Scientist: The surface this nanobody covers is mostly helical, with loops at its edges, and belongs to the alpha subunit of ribonucleotide-diphosphate reductase from Haemophilus influenzae.

The target sequence is: MNKSLMVTKRDGTQEQINLDKIHRVITWAAEGLDNVSVSQVELRSHIQFYEGIRTSDIHETIIKAAADLISKDSPDYQYLAARLAIFHLRKKAYGHFDPLVYTITSKN

The starting nanobody is: QVQLVESGGGLVQPRGSLRLSCAASGFTSSIYSSSWYRQAPGKEREMVSTIIFVTNITNYSDSVKGRFTISRDNAKNTVYLHMNSLKPEDTAVYYCNAYTFEGKPWGQGTQVTVSS

Predicted structure:
């Protein structure tokens, strides 16, 4: 994927896309789930990223990618999508937080 | 704890419509997503539709796409399944399920029968 892509943050400032952070968030969301693929969520979402994309749109694209993978054979994507949505909501409310701190409360 | 109660099931003619309700009570702010499942006699329970609460993103199984719509009313803590163009194959007990901070509670189900 395009590792040099610039993204637009909530305050209007720009920064280089952090694919490793995105990967860590999706990996966190997939923890303990059956028959889900972090790589499939990344593939479906990353091809939609573009120069100047807002970080909020990145999060929504990733959530939709996970939700689109929900199927009879892979129903746990519903939990992956929900966890990603919770992460996005909590990031908006509290600014930045470490997904590892959140693992205990979101796995219930 | 979250408790779920389904309602709105019944007997309906082919190509008819029905609206199921899933009323949530208790710690409803802890609900992250809700799903409808169904189980026909002699078959395994299967997912029908899911709604992600924060985003309102929805998903549908292939067998119901274009015919069923999931929605919610936050003020009433209720999730709906609007079923149109019903077929005899849709005959099943329909269950509401939620993914919450505390667990994944199920409702007791509501019977939908589509006469052939």
């Amino acid at each position: 994927m395009n590792k040099s892509l610039m993204v637009t943050k909530r305050d209007g400032t720009q920064e280089q896309i952090n694919l490793d952070k995105i990967h860590r968030v999706i990996t966190w969301a997939a923890e303990g789930l059956d028959n889900v693929s972090v790589s499939q969520v990344e593939l479906r979402s990353h091809i939609q990223f573009y120069e100047g994309i807002r970080t909020s749109d990145i999060h929504e694209t990733i959530i939709k990618a996970a939700a689109d993978l929900i199927s009879k054979d892979s129903p746990d994507y519903q939990y992956l999508a929900a966890r990603l949505a919770i992460f996005h909501l909590r990031k908006k409310a509290y600014g930045h937080f470490d997904p590892l701190v959140y693992t205990i409360t979101s796995k219930n | 704890q979250v408790q779920l109660v389904e309602s709105g099931g019944g007997l309906v003619q082919p190509r008819g419509s029905l609206r199921l309700s899933c009323a949530a009570s208790g710690f409803t702010s802890s609900i992250y997503s809700s799903s409808w499942y169904r189980q026909a006699p002699g078959k395994e329970r299967e997912m029908v539709s899911t709604i992600i609460f924060v985003t309102n993103i929805t998903n549908y199984s292939d067998s119901v796409k274009g015919r069923f719509t999931i929605s919610r009313d936050n003020a009433k803590n209720t999730v709906y399944l609007h079923m149109n163009s019903l077929k005899p194959e849709d005959t099943a007990v329909y269950y509401c399920n939620a993914y919450t901070f505390e667990g994944k509670p199920w409702g007791q189900g509501t019977q939908v029968t589509v006469s052939s």

How do they meet?

Colleague: Numbering each chain sequentially, with no antibody scheme, the target offers nonpolar residues such as Ile70, Ala82, Ile86 and Leu89, interspersed with polar ones such as Gln78 and Arg83. All three binder CDRs and part of its framework reach this face. Structures and outcomes here are computed rather than measured, reflecting how a structure prediction model rates each mutant's interface. Each mutant is built from and compared with the reference, the best design so far.

Scientist: The binder's Thr50, in CDR2, rests against target Ile70. Is the mutant with isoleucine in place of Thr50 an improvement over the reference?

Colleague: No, it's predicted to be a large step backward. The model cannot place this mutant on the target with confidence, so there are no contacts to explain why. The starting design remains the reference.

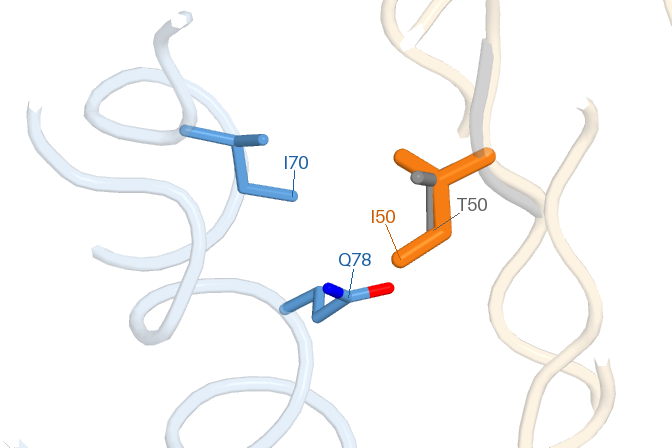
Isoleucine in place of binder Thr50 is overlaid on the earlier pose, with the old side chain gray, the new one orange, and target Ile70 and Gln78 blue. Dashes in these pictures mark polar contacts in a single prediction; some don't hold up in repeat predictions, and the text doesn't count them.

Scientist: Take serine in place of Ile52 with aspartate in place of Tyr99. In CDR2, Ile52 touches target Ala81 and Ala82; in CDR3, Tyr99 lies against target Tyr79 and Ala82 and hydrogen-bonds to Arg83. Is the pair affinity-enhancing, affinity-reducing or neutral?

Colleague: Strongly affinity-reducing in the prediction, with no reliable pose. Both swaps remove nonpolar surface facing target Ala82, which is a plausible cause, though their effects can't be separated.

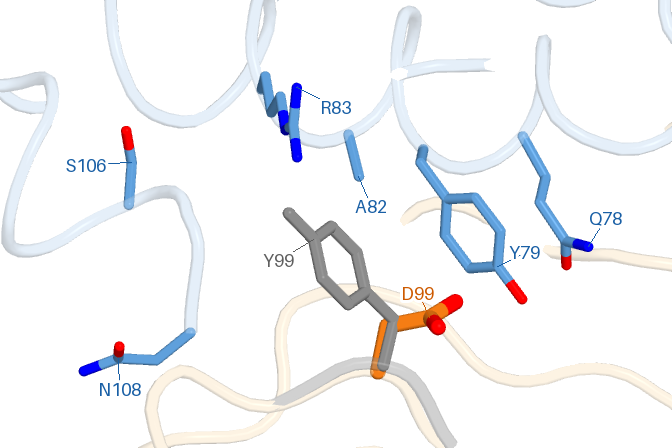
Aspartate in place of binder Tyr99 is overlaid on the earlier pose, near target Gln78, Tyr79, Ala82 and Arg83.

Scientist: Tell me whether affinity improves with isoleucine in place of Ser33 and threonine in place of Tyr99. Ser33, in CDR1, only grazes target Gln78 and Ala82, while Tyr99 has the contacts just described.

Colleague: No, predicted affinity drops sharply, and the binding arrangement is again uncertain. Threonine probably can't match the tyrosine's reach, and isoleucine may crowd its site, so either could be responsible.

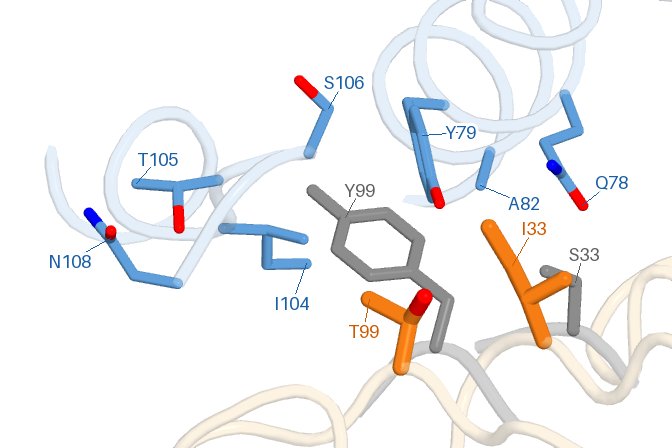
Threonine in place of binder Tyr99 and isoleucine in place of Ser33 appear with target residues including Gln78, Tyr79 and Ala82.

Scientist: Phe101, in CDR3, leans on target Thr105. Is alanine in place of Phe101 expected to increase affinity?

Colleague: Yes, an increase is expected, and this mutant becomes the reference. Ala101 just brushes target Asn108, so added contact doesn't explain the gain. Perhaps the bulky ring is awkward to fit beside the end of the target chain.

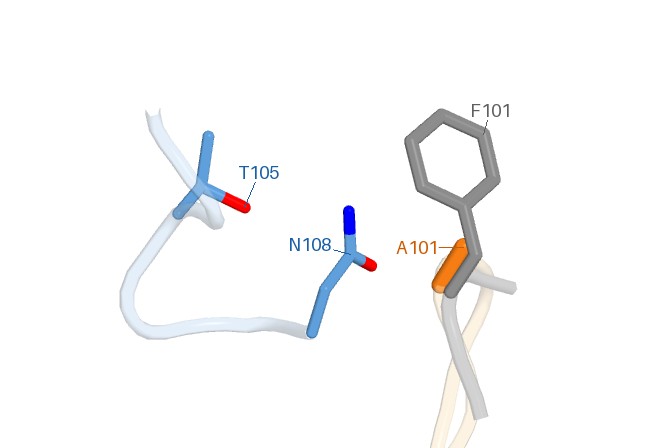
Alanine in place of binder Phe101 is shown with target Thr105 and Asn108.

Scientist: With Ala101 present, the binder's Thr50 still touches target Ile70. Is isoleucine in place of Thr50 an improvement on this reference?

Colleague: No, it's predicted to be on par, so threonine stays. Isoleucine meets target Ile70 and Gln78, but binder Ser35 loses its hydrogen bond to Gln78, and binder Ile52 and Asn59 lose their packing against target Ala82 and Ile70, respectively. Gains and losses may cancel. The same swap fares far worse alongside Phe101, so its effect seems to depend on the rest of the binder.

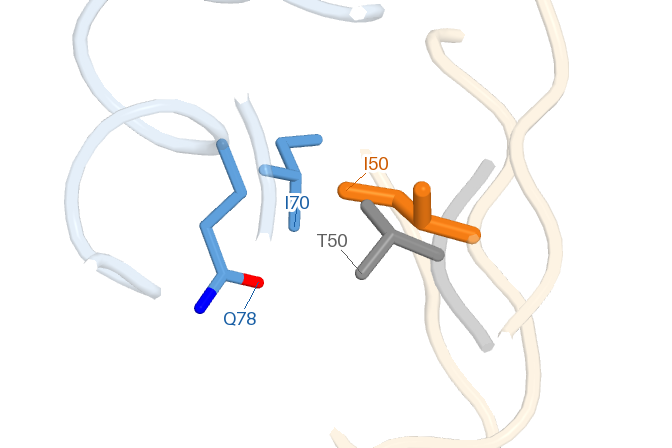
Isoleucine in place of binder Thr50 is shown with target Ile70 and Gln78.

Scientist: How would you classify threonine in place of Ser33 with lysine in place of Asn59? Ser33 skims target Gln78 and Ala82. Asn59, in CDR2, hydrogen-bonds to the backbone of target Ala67 and touches Ile70.

Colleague: Affinity-enhancing, as modelled, and both swaps carry forward. Lys59 lies along target Ala67 and Ile70 and forms a salt bridge with Asp68, while Thr33 makes the same light contacts as serine. Binder Thr50 gains a hydrogen bond to target Gln78, and CDR2 packing shifts toward target Ala67, away from Ile63, Lys64 and Ala81. Lysine's hydrocarbon stem and positive tip look well suited to a nonpolar patch beside an acid, but neither swap is tested alone.

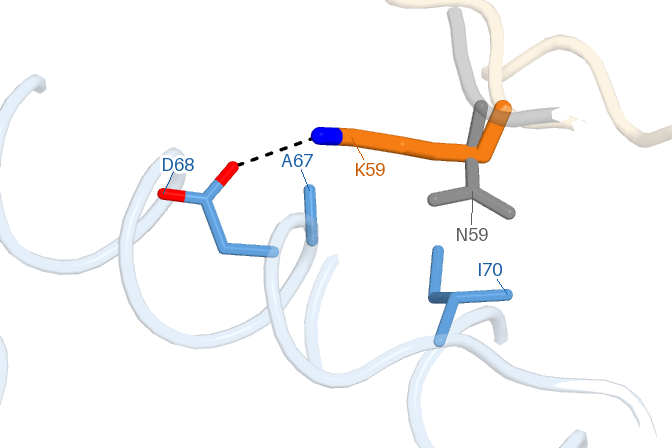
Lysine in place of binder Asn59 is shown with target Ala67, Asp68 and Ile70.

Scientist: Val54, in CDR2, sits against target Ala85 and Leu89, and Lys104, in CDR3, against target Tyr79. Does affinity improve with isoleucine in place of Val54 and proline in place of Lys104?

Colleague: No, computed affinity falls steeply. Ile54 keeps both contacts and adds target Ile86, whereas Pro104 leaves target Tyr79 for Asn108. Proline restricts the backbone and may reshape CDR3, though the isoleucine could share the blame.

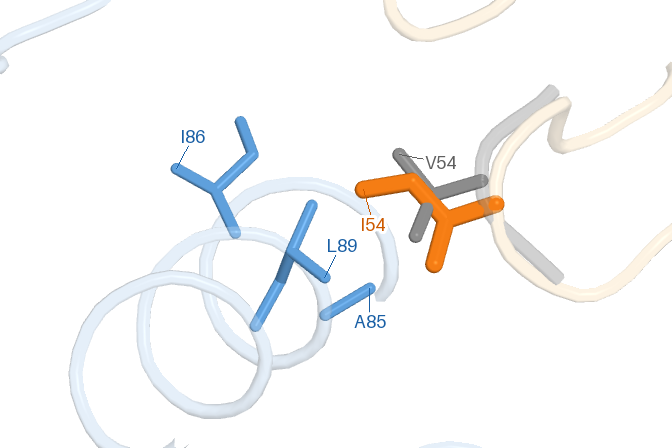
Isoleucine in place of binder Val54 is shown with target Ala85, Ile86 and Leu89.

Scientist: Binder Tyr99 now hydrogen-bonds to the backbone of target Lys107, besides engaging Tyr79, Ala82 and Arg83, and binder Ala101 grazes target Asn108. Is an increase expected from histidine in place of Tyr99 with leucine in place of Ala101?

Colleague: No, a large decrease is expected, and the model settles on no trustworthy pose. Histidine is shorter and lacks the hydroxyl, while leucine restores bulk at 101. All three mutants lacking Tyr99 fare badly, which suggests it matters, but each carries a second swap.

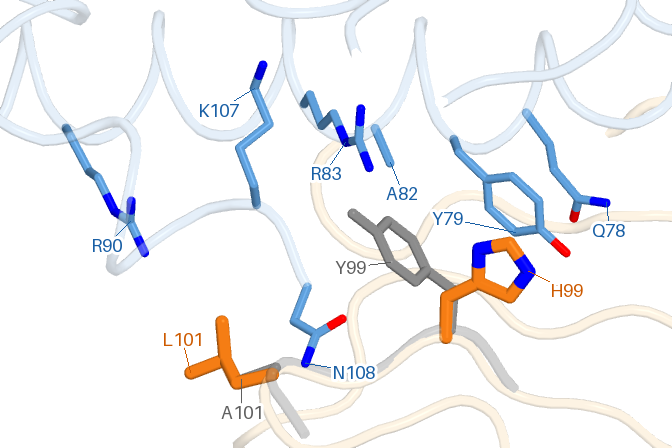
Histidine in place of binder Tyr99 and leucine in place of Ala101 are overlaid on the earlier pose, with target residues including Tyr79, Arg83, Lys107 and Asn108.

Scientist: Thr55, in CDR2, makes only faint contact with target Ile63 and Ala85. Is arginine in place of Thr55 an improvement?

Colleague: No, it's a predicted step backward, even though the arginine forms a salt bridge with target Glu60. Confining a long, charged side chain near nonpolar residues may cost more than the bridge returns.

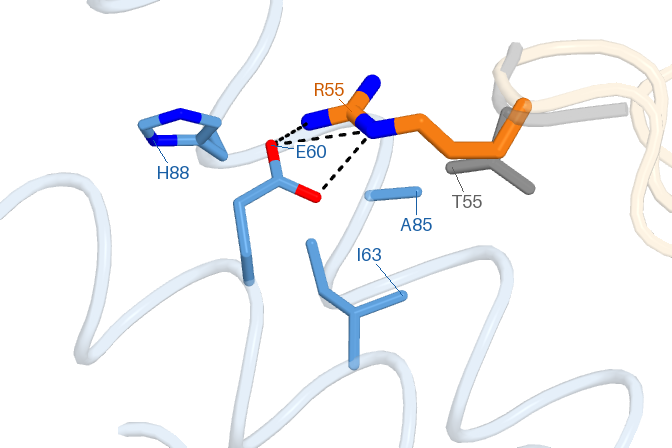
Arginine in place of binder Thr55 is shown with target Glu60, Ile63, Ala85 and His88.

Scientist: Back at the binder's Ala101, which scarcely reaches target Asn108, how do you classify glutamine in place of Ala101?

Colleague: Neutral for predicted affinity, so alanine stays. Glutamine only skims target Thr105 and Asn108. Being flexible and polar, it can probably turn toward water more comfortably than phenylalanine can.

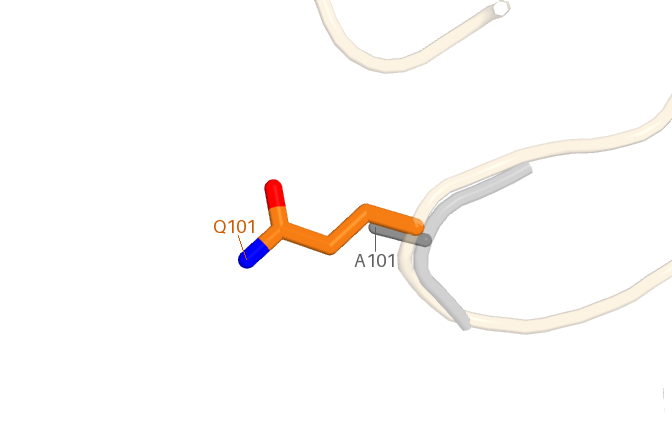
Glutamine in place of binder Ala101 is shown with no target residue near enough to draw.

Scientist: Given binder Thr55's light contact with target Ile63 and Ala85, tell me whether tryptophan in place of Thr55 improves affinity.

Colleague: No, modelled affinity drops. The ring presses against target Glu60, Ile63 and His88, but binder Ile52 loses its packing with target Ala82, and binder Ile57 with target Ala67. Together with the arginine result, this suggests that large side chains fit poorly here, even when they find new partners.

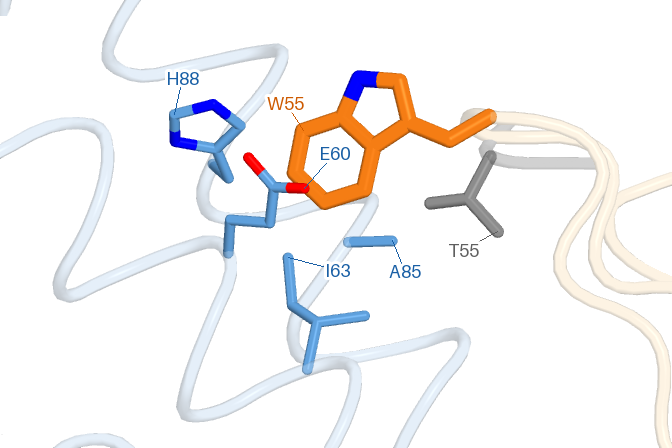
Tryptophan in place of binder Thr55 is shown with target Glu60, Ile63, Ala85 and His88.

Scientist: The binder's Thr33 lightly touches target Gln78 and Ala82. Is histidine in place of Thr33 expected to increase affinity?

Colleague: No, a large decrease is expected from this single swap. With no dependable pose the reason is a guess, but there may be too little room for a ring. Light contact need not mean spare space.

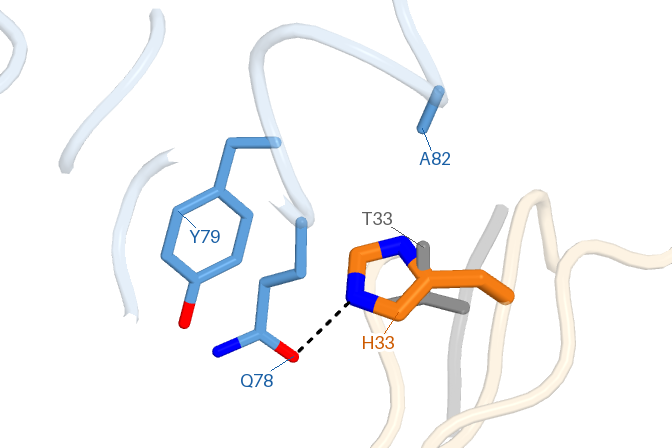
Histidine in place of binder Thr33 is shown with target Gln78, Tyr79 and Ala82.

Scientist: Consider leucine in place of Phe53 with valine in place of Thr55, both in CDR2. Phe53 has no consistent target contact, and Thr55 brushes target Ile63 and Ala85. Is this mutant an improvement?

Colleague: Yes, a predicted improvement, and it becomes the reference. Val55 settles against target Ala85, which binder Val54 gives up, and Leu53 finds no lasting partner. Valine keeps threonine's shape while replacing a hydroxyl with a methyl, which plausibly suits this nonpolar spot. The leucine may still contribute indirectly.

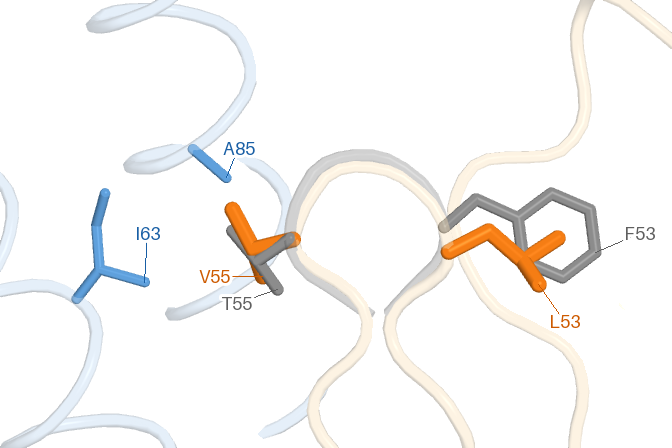
Valine in place of binder Thr55 and leucine in place of Phe53 are shown with target Ile63 and Ala85.

Scientist: In CDR3, Glu102 and Gly103 both just reach target Asn108. How do you classify aspartate in place of Glu102 with alanine in place of Gly103?

Colleague: Neutral, by the prediction, and neither is kept. The new residues make no steady contact with the target, and the faint contacts they lose probably contribute little.

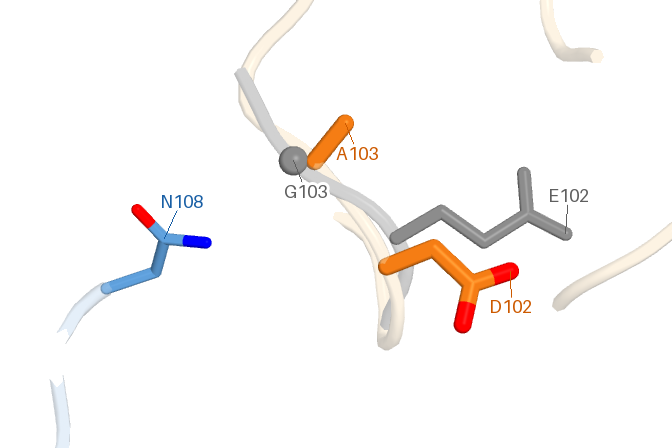
Aspartate in place of binder Glu102 and alanine in place of Gly103 are shown with target Asn108.

Scientist: The binder's Val54 now rests on target Leu89. Does leucine in place of Val54 improve affinity?

Colleague: No, predicted affinity is steady, and valine stays. Leucine contacts target Ala85 and Ile86 instead, and binder Thr33 gains a hydrogen bond to target Gln78. It looks like an even trade of nonpolar contacts.

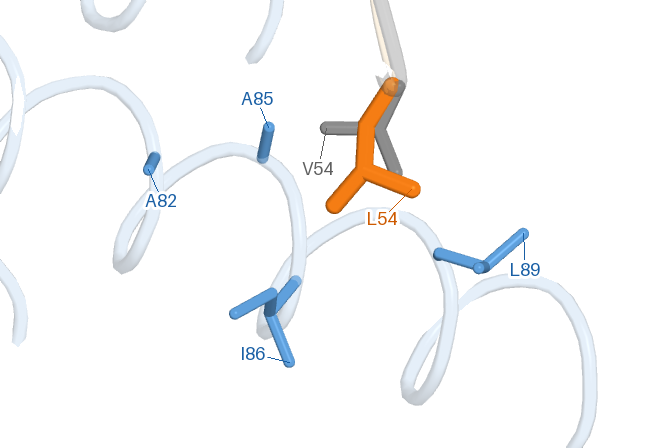
Leucine in place of binder Val54 is shown with target Ala82, Ala85, Ile86 and Leu89.

Scientist: The binder's Lys104 lies against target Tyr79. Is methionine in place of Lys104 expected to increase affinity?

Colleague: No change is expected, so lysine stays. Methionine keeps the Tyr79 contact, and binder Val54 regains target Ala85. This suggests that the long side chain matters more there than its charge.

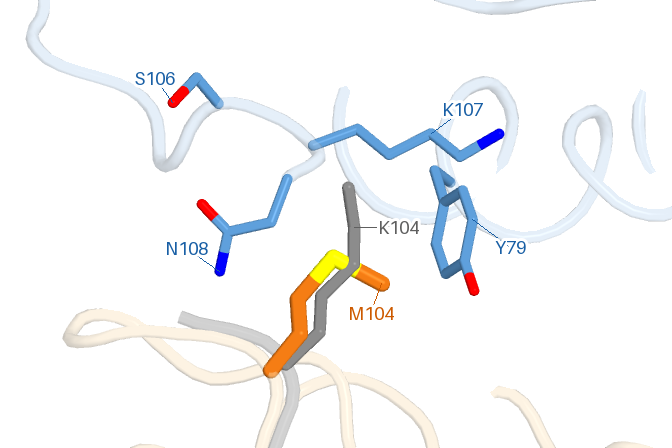
Methionine in place of binder Lys104 is shown with target Tyr79, Ser106, Lys107 and Asn108.

Scientist: Which design comes out best overall?

Colleague: The one with threonine in place of Ser33, leucine in place of Phe53, valine in place of Thr55, lysine in place of Asn59 and alanine in place of Phe101. Its predicted binding is far better than the starting design's, and its interface is modelled with confidence.

Its sequence is: QVQLVESGGGLVQPRGSLRLSCAASGFTSSIYTSSWYRQAPGKEREMVSTIILVVNITKYSDSVKGRFTISRDNAKNTVYLHMNSLKPEDTAVYYCNAYTAEGKPWGQGTQVTVSS

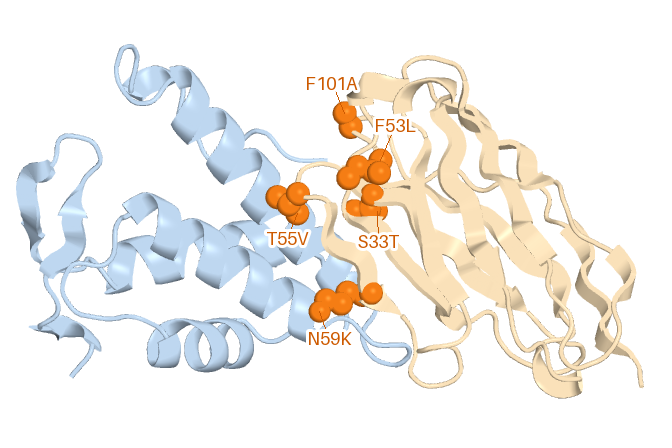
The whole final complex shows the target in pale blue and the binder in pale orange, with side chains that differ from the start as orange spheres.

Scientist: So what does this target want from a binder?

Colleague: The predictions favor keeping binder Tyr99 against target Tyr79, Ala82 and Arg83, with aliphatic side chains at binder positions 52, 54, 55 and 57 covering target Ala82, Leu89, Ala85 and Ala67. Target Gln78 takes hydrogen bonds from binder Tyr37 and Thr50. Binder Met47 and Lys59 cover target Ile70, and salt bridges join that lysine to target Asp68 and binder Glu46 to target Lys72.

Elsewhere on the binder, they favor a small residue at 33, alanine or glutamine at 101, and a long side chain such as lysine or methionine at 104. They argue against histidine at 33, arginine or tryptophan at 55, and phenylalanine at 101. Serine at 52, replacements for Tyr99 and proline at 104 also look risky, though that evidence comes only from paired swaps.